# Binder variants against brain fatty acid-binding protein

The target is brain fatty acid-binding protein from Autobranchia.

Target sequence: MSLVGKWEFVSADNLDQYMESTGVPEALREVARNSKPSMDIVQSGDSWSIKTTVGETVKDTTFKIGEEFESKSLTGQNLKCIVTMEGDKMTEVQTAGDVKVVITREVAGNELVSKMAFGSVVAVVKFAKA

Starting binder sequence: SRERLKKFVKIFKEWADRQAEFFESKGKPELFEELYRNWMEKADEIIEEGLGDAALAFLIMEFLLDLVLLIAIAENN

Predicted starting complex, target first:
């Protein structure tokens, strides 16, 4: 099953543990925990688009495999990003100075599994094909 | 709701003060100052435009990603 298509939120694991480890207050964790994102992933050749939607808010990221691009977070931080594919597994590396965030996306069974690693903590978000 | 958004912003401000103290203690207050300012601007827009909890949740998640990167930078230098 390809990553391309529309994906609806199923679950998020270890997100609360990640937020706790950085000292995030319970009230803020509750707001983040109740977000239920969906994704729309489109491919045309080497060009990809990932739209993430929560309610009426949309973030659209467009890129080409293997080509570095800049992404700006909603809070204004500039990131250097590169996305690669190995088979059907997508790996996104976001870099700020000497620090990296790695996000992987792959299909396992009938689900898209997105993993975000920070040191030893891995947040796992799962989606089902819409 | 508007009341829920205002409560969240207040809680965030209290937490943000703690994060600012951390970056000051590392001799790098400027790393957090720009992030905090940009976040507050976006939070004010959410309240002013009457956007819901979904917009706020998105903003929280983006802030957390940025914060973790900045903490790692501050600890590596």
């Amino acid at each position: 099953m390809s990553l391309v298509g529309k994906w609806e939120f199923v679950s998020a694991d270890n997100l609360d543990q990640y937020m706790e480890s950085t000292g995030v207050p319970e009230a803020l964790r509750e707001v983040a925990r109740n977000s239920k994102p969906s994704m729309d992933i489109v491919q045309s050749g080497d060009s990809w688009s990932i739209k993430t939607t929560v309610g009426e808010t949309v973030k659209d990221t467009t890129f080409k495999i293997g080509e570095e691009f800049e992404s700006k977070s909603l809070t204004g931080q500039n990131l250097k990003c590169i996305v690669t594919m190995e088979g059907d597994k997508m790996t996104e590396v976001q870099t700020a100075g000497d620090v990296k965030v790695v996000i992987t996306r792959e299909v396992a069974g009938n689900e898209l599994v997105s993993k975000m690693a920070f040191g030893s903590v891995v947040a796992v978000v799962k989606f089902a094909k819409a | 709701s508007r009341e829920r958004l205002k409560k969240f912003v207040k809680i965030f401000k209290e937490w943000a003060d703690r994060q600012a103290e951390f970056f000051e203690s590392k001799g790098k207050p400027e790393l957090f100052e720009e992030l905090y300012r940009n976040w507050m601007e976006k939070a004010d827009e959410i309240i002013e435009e009457g956007l819901g909890d979904a917009a706020l949740a998105f903003l929280i998640m983006e802030f957390l990603l940025d914060l973790v990167l900045l903490i790692a930078i501050a600890e590596n230098n």

Every structure and binding outcome described here is a computational prediction, not a measurement.

## Variant 1

What does V68I, in the binder's third helix, do?

Result: The edit is predicted to be neutral and is not kept. Isoleucine rests against the target's Tyr18 and Phe118 just as valine does, so its extra carbon appears to add little.

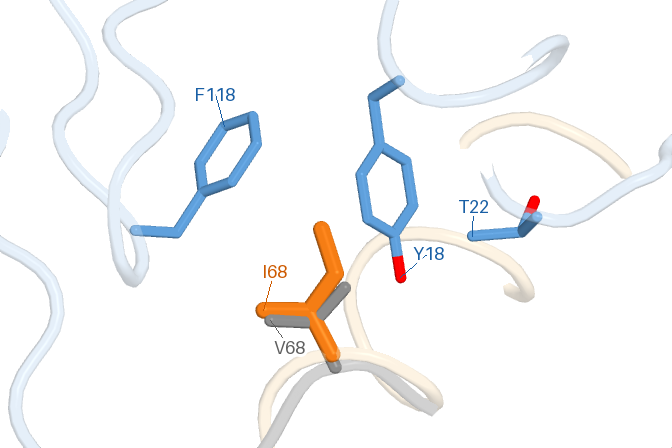
V68I beside target Tyr18, Thr22 and Phe118, with the old side chain gray, the new one orange and target residues blue. Each close-up shows one of several predicted models, with close polar atoms joined by dashes; the description keeps to bonds found in a majority of the models.

## Variant 2

Does L70I, further along the same helix, matter?

Result: No real change in affinity is expected. Leucine only grazes target Gln77, while isoleucine lies against target Thr75 without evident gain. The starting design stays.

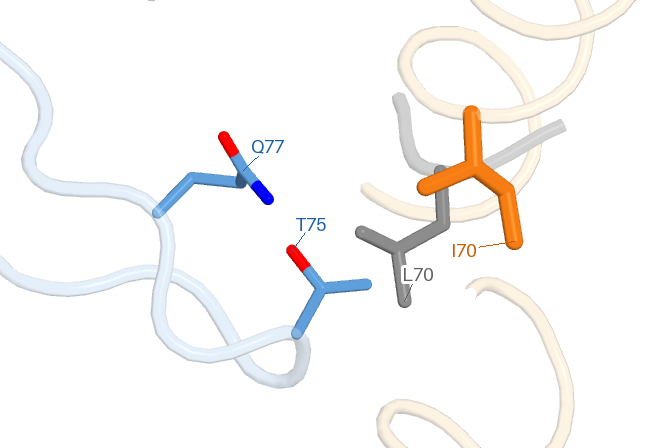
L70I with target Thr75 and Gln77.

## Variant 3

How does the third helix respond to V68K and L69F together?

Result: The pair is predicted to be beneficial and is carried forward. Binder Lys68 retains valine's contacts with target Tyr18 and Phe118. Where leucine meets only target Val99 and Val101, the binder's Phe69 also reaches target Gln77, Leu79, Thr95, Ala96 and Lys100. The ring plausibly fills this largely strand-lined site better, though neither edit is tested alone.

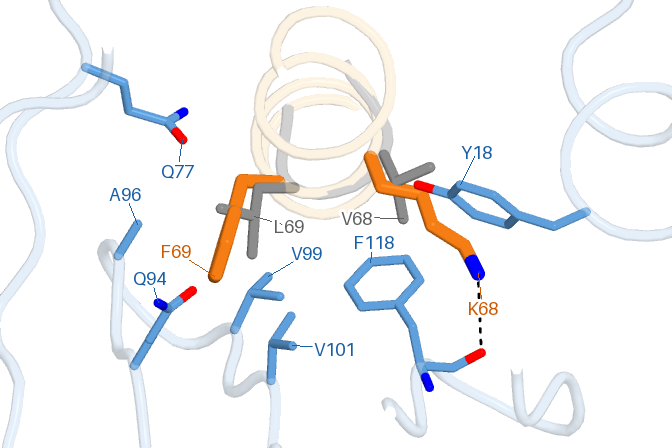
L69F and V68K among target Tyr18, Gln77, Ala96, Val99, Val101 and Phe118.

## Variant 4

What follows from A54Y, L56I and E62F, all in the third helix?

Result: They are expected to reduce affinity sharply and are dropped. Beforehand, binder Ala54 and Leu56 touch target Val54 and Val31 respectively, and binder Glu62 forms a salt bridge with target Lys59. The variant cannot be placed reliably on the target, so its contacts are unknown. Losing the charge pair and adding bulky rings are both possible causes.

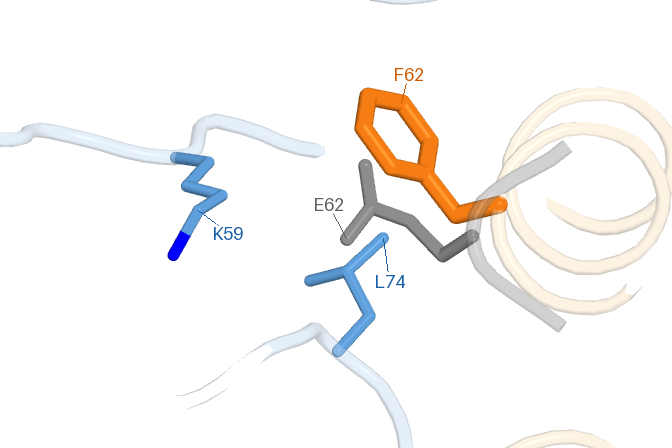
E62F with target Lys59 and Leu74.

## Variant 5

What happens when W39A removes a large ring from the second helix?

Result: A large gain in affinity is predicted, making this the best design so far. Neither residue holds a steady target contact in this comparison, so direct contacts do not explain the gain.

Elsewhere, binder Trp15 gains target Leu28 but loses a backbone hydrogen bond to target Thr22. Binder Met61 moves from target Leu15 to Met19, and binder Leu67 meets target Thr22. Removing the ring may let the helices settle differently.

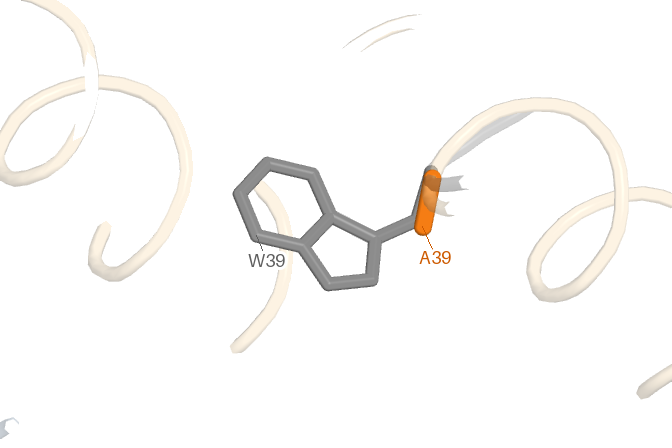
W39A, with no target residue near enough to draw.

## Variant 6

How does shortening a third-helix side chain with L64V affect binding?

Result: The predicted effect is neutral, and leucine stays. Valine holds on to target Tyr18 and Met19 but no longer reaches Thr22 or Val24. New hydrogen bonds from binder Trp15 and Gln19 to the backbone of target Thr22 may offset the loss.

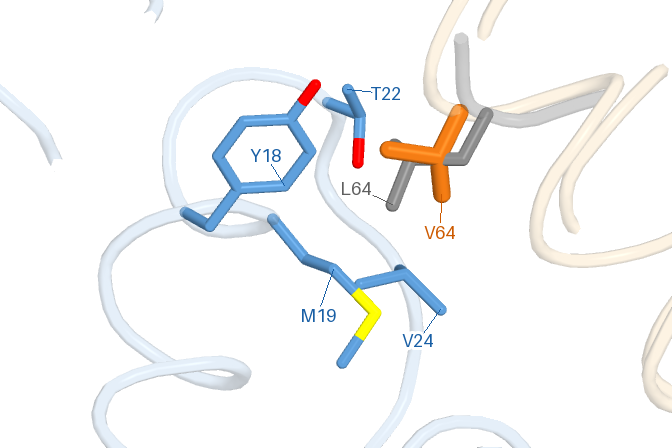
L64V with target Tyr18, Met19, Thr22 and Val24.

## Variant 7

What does N38D, which turns a second-helix amide into an acid, do?

Result: It is predicted to be strongly deleterious and is discarded. Binder Asn38 touches target Leu74 and hydrogen-bonds to its backbone, whereas aspartate only lies against target Thr75. Other contacts with this loop rearrange, including the hydrogen bonds of binder Asp66. A short carboxylate, unable to donate a hydrogen bond, may fit poorly here in this design.

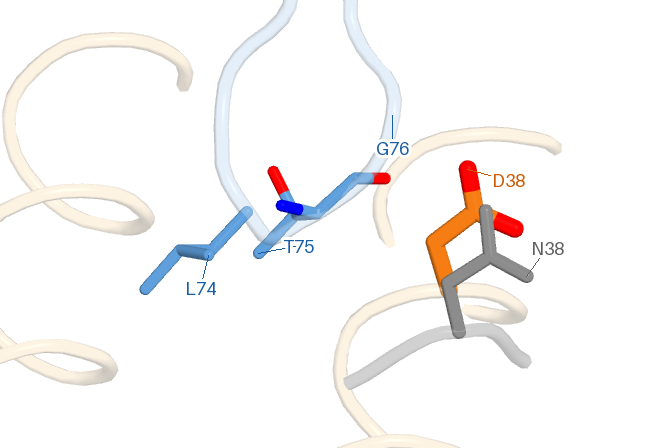
N38D beside target Leu74, Thr75 and Gly76.

## Variant 8

How do W15I in the first helix and L64I and K68L in the third fare?

Result: Affinity is expected to fall steeply, so none is kept. In the best design so far, binder Trp15 covers target Gly23, Val24, Pro25 and Leu28 and hydrogen-bonds to the Gly23 backbone. Binder Leu64 meets target Tyr18, Met19, Thr22 and Val24, while binder Lys68 hydrogen-bonds to target Tyr18, Ser21 and Thr22.

The variant yields no trustworthy bound structure. Losing a broad ring and both side chains' hydrogen bonds could explain this, but the edits cannot be separated.

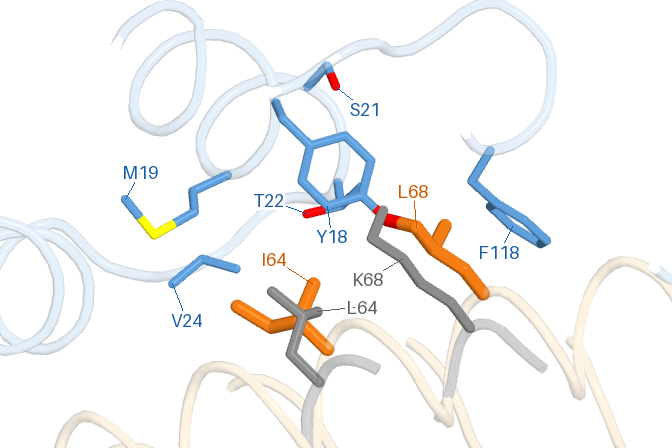
K68L and L64I with target Tyr18, Met19, Ser21, Thr22, Val24 and Phe118.

## Variant 9

What comes of L35T in the second helix with L64V and L65K in the third?

Result: The combination is expected to enhance affinity, and all three edits carry forward. Binder Thr35 largely gives up leucine's contact with target Leu74 and Thr75, and binder Val64 again keeps target Tyr18 and Met19. Binder Lys65 hydrogen-bonds to target Gln94, which leucine only brushes. Since L64V alone is neutral, this new bond is a plausible contributor, although L35T may also matter.

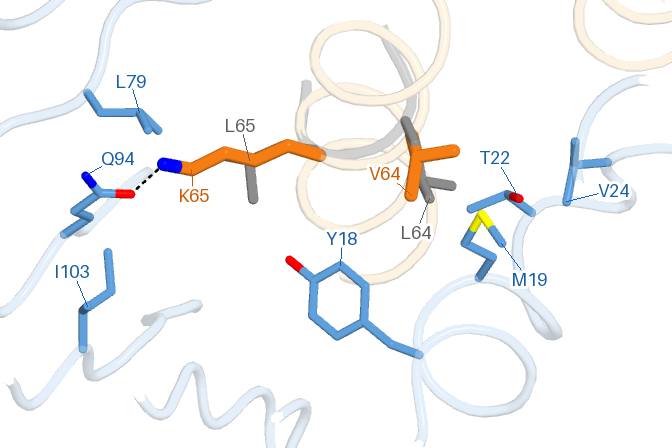
L64V and L65K with target Tyr18, Met19, Leu79, Gln94 and Ile103.

## Variant 10

Does F8L, in the first helix, change anything?

Result: This edit is predicted to be beneficial and joins the best design so far. Phenylalanine contacts Ala27, Leu28 and Val31 on a target helix, while leucine keeps only Ala27 and Val31. The contacts alone do not explain the gain; perhaps a less bulky hydrophobic group sits more comfortably.

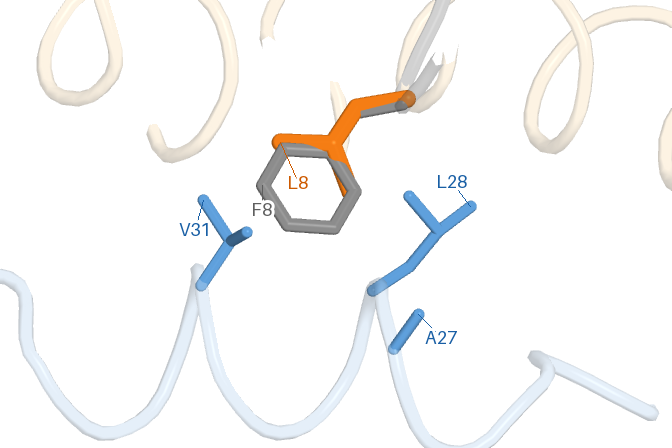
F8L against target Ala27, Leu28 and Val31.

## Variant 11

What is the effect of A55E, K68M and F69W along the third helix?

Result: The set is predicted to be deleterious and is left behind. Binder Ala55 scarcely reaches target Thr57. Glutamate there touches target Gly55 and bonds to the backbone of target Glu56, but sits near that residue's negative charge. Binder Met68 keeps target Tyr18 and Phe118 yet loses the hydrogen bond to Tyr18, and binder Trp69 meets the same residues as phenylalanine. Repulsion, the missing bond or crowding could each contribute.

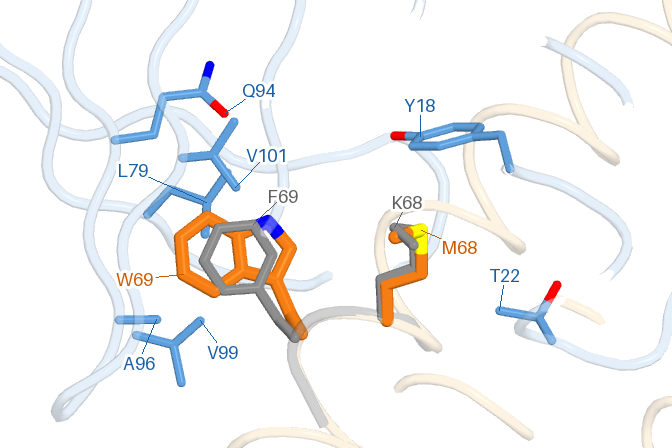
F69W and K68M with target Tyr18, Leu79, Gln94, Val99 and Val101.

## Variant 12

How does the second helix take K42Y?

Result: Predicted affinity is about the same, so lysine remains. Both side chains lean on target Leu74, suggesting that either a ring or lysine's hydrocarbon stem can supply this contact.

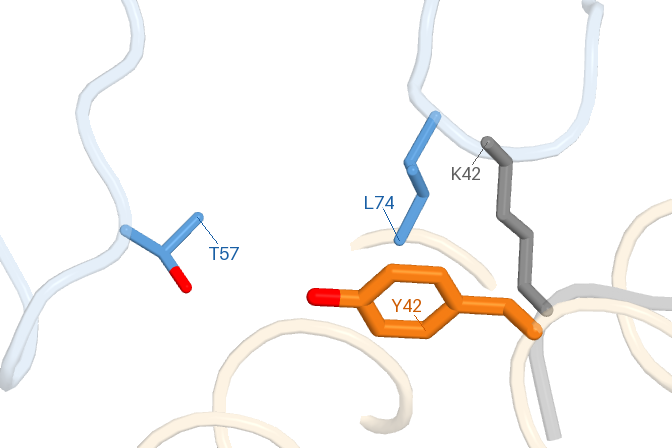
K42Y with target Thr57 and Leu74.

## Variant 13

What does N38E do in the second helix?

Result: It is predicted to be neutral and is not adopted. Binder Asn38 now bonds to the backbone of target Thr75; glutamate loses that bond but keeps the contact. Charge or a lost donor alone therefore cannot explain N38D. Glutamate's greater length, or the edits adopted in between, may account for the difference.

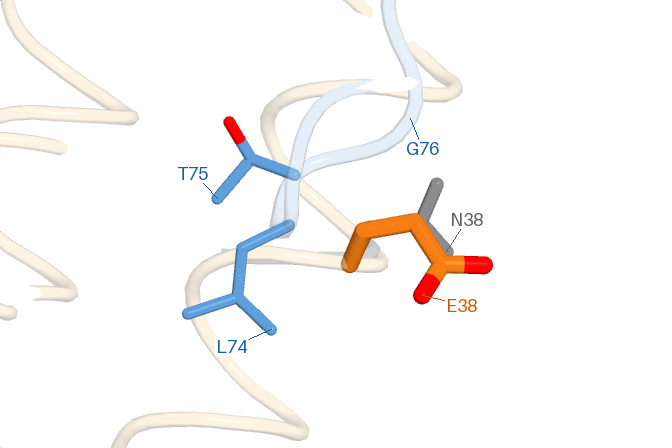
N38E beside target Leu74, Thr75 and Gly76.

## Variant 14

What happens with L59M, F69Q and A72I in the third helix?

Result: A large loss of affinity is expected, and the edits are dropped. Binder Met59 loses leucine's contact with target Leu74, while binder Ile72 meets target Val99 and Phe118 as alanine does. Binder Gln69 gains hydrogen bonds to the backbone of target Gln94 and Val99 but no longer reaches Leu79, Thr95 or Lys100. These bonds may be a poor exchange for aromatic packing, though F69Q is not isolated.

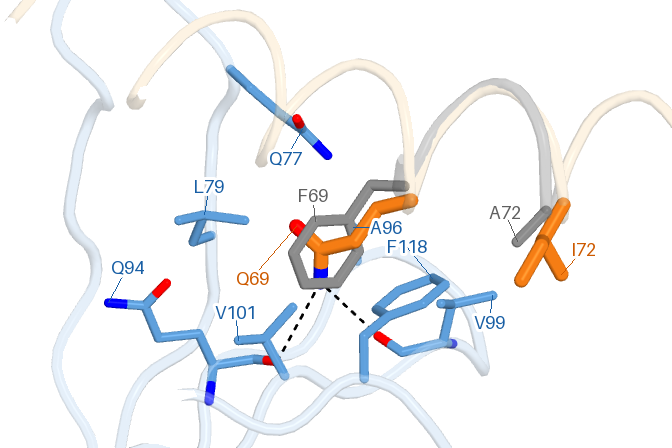
F69Q and A72I with target Leu79, Gln94, Ala96, Val99, Val101 and Phe118.

## Variant 15

How do L8V in the first helix and A54T in the third combine?

Result: Together they are expected to reduce affinity, and neither is retained. Binder Val8 only skims target Leu28 and Val31, losing leucine's hold on Ala27 and Val31. Binder Thr54 keeps target Val54 and adds Gly55. Valine may be too short, or threonine may be the poorer fit.

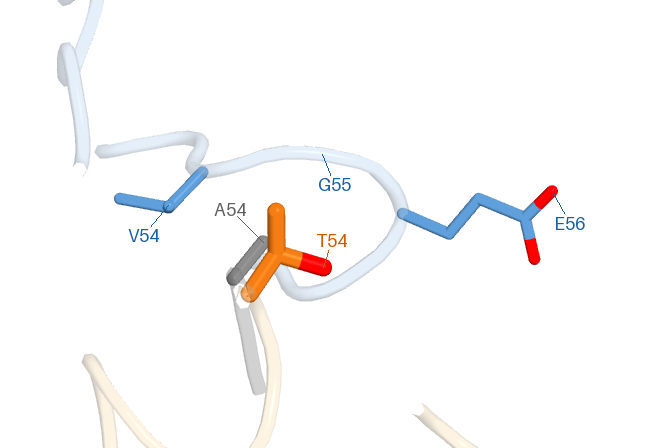
A54T with target Val54, Gly55 and Glu56.

## Variant 16

Does shortening a third-helix acid with E62D matter?

Result: The prediction is neutral, and glutamate stays. Aspartate preserves the salt bridge to target Lys59 and the hydrogen bond to the backbone of target Leu74, suggesting that either length can position the carboxylate.

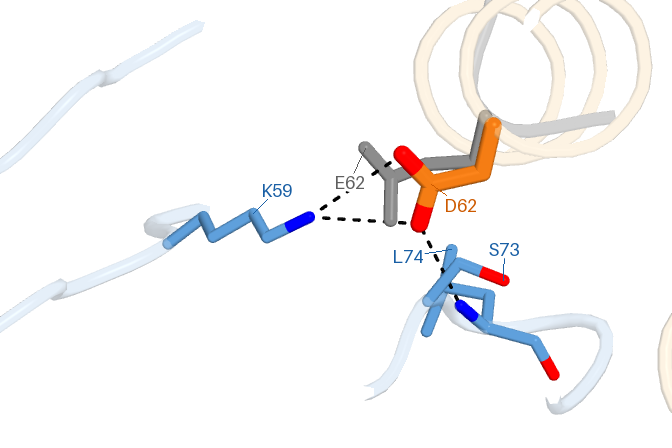
E62D with target Lys59, Ser73 and Leu74.

## What the target wants from a binder

The best design overall is variant 10, carrying F8L, L35T, W39A, L64V, L65K, V68K and L69F. It is predicted to bind far better than the start, with a confidently modelled interface.

Final binder sequence: SRERLKKLVKIFKEWADRQAEFFESKGKPELFEETYRNAMEKADEIIEEGLGDAALAFLIMEFVKDLKFLIAIAENN

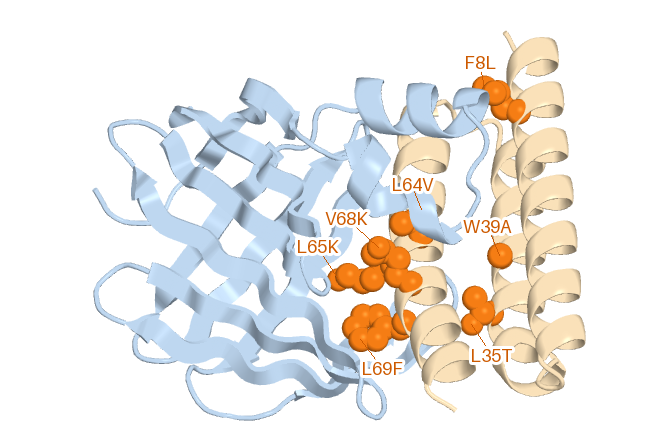
The final complex, with the target pale blue, the binder pale orange and side chains that differ from the start as orange spheres.

The predictions favor a binder whose third helix carries most of the interface. It offers an aromatic Phe69 to the site around target Leu79, Val99 and Val101, and an acid at position 62 to target Lys59. Binder Lys65 and Lys68 hydrogen-bond to target Gln94 and Tyr18 respectively, while leucine or valine serves at binder position 64. Much of this support comes from combined edits, so individual roles remain inferred.

On the binder's first helix, the predictions favor a medium-sized hydrophobic residue at position 8 and, less certainly, Trp15 across the target loop around Gly23. On the second helix, they strongly prefer alanine to tryptophan at position 39 and accept asparagine or glutamate at 38.

They disfavor aspartate at binder position 38. Combined edits also argue against a small side chain at 8, larger ones at 54, an acid at 55, losing the acid at 62, a polar replacement at 69, and removing the hydrogen-bond donors at 15 and 68.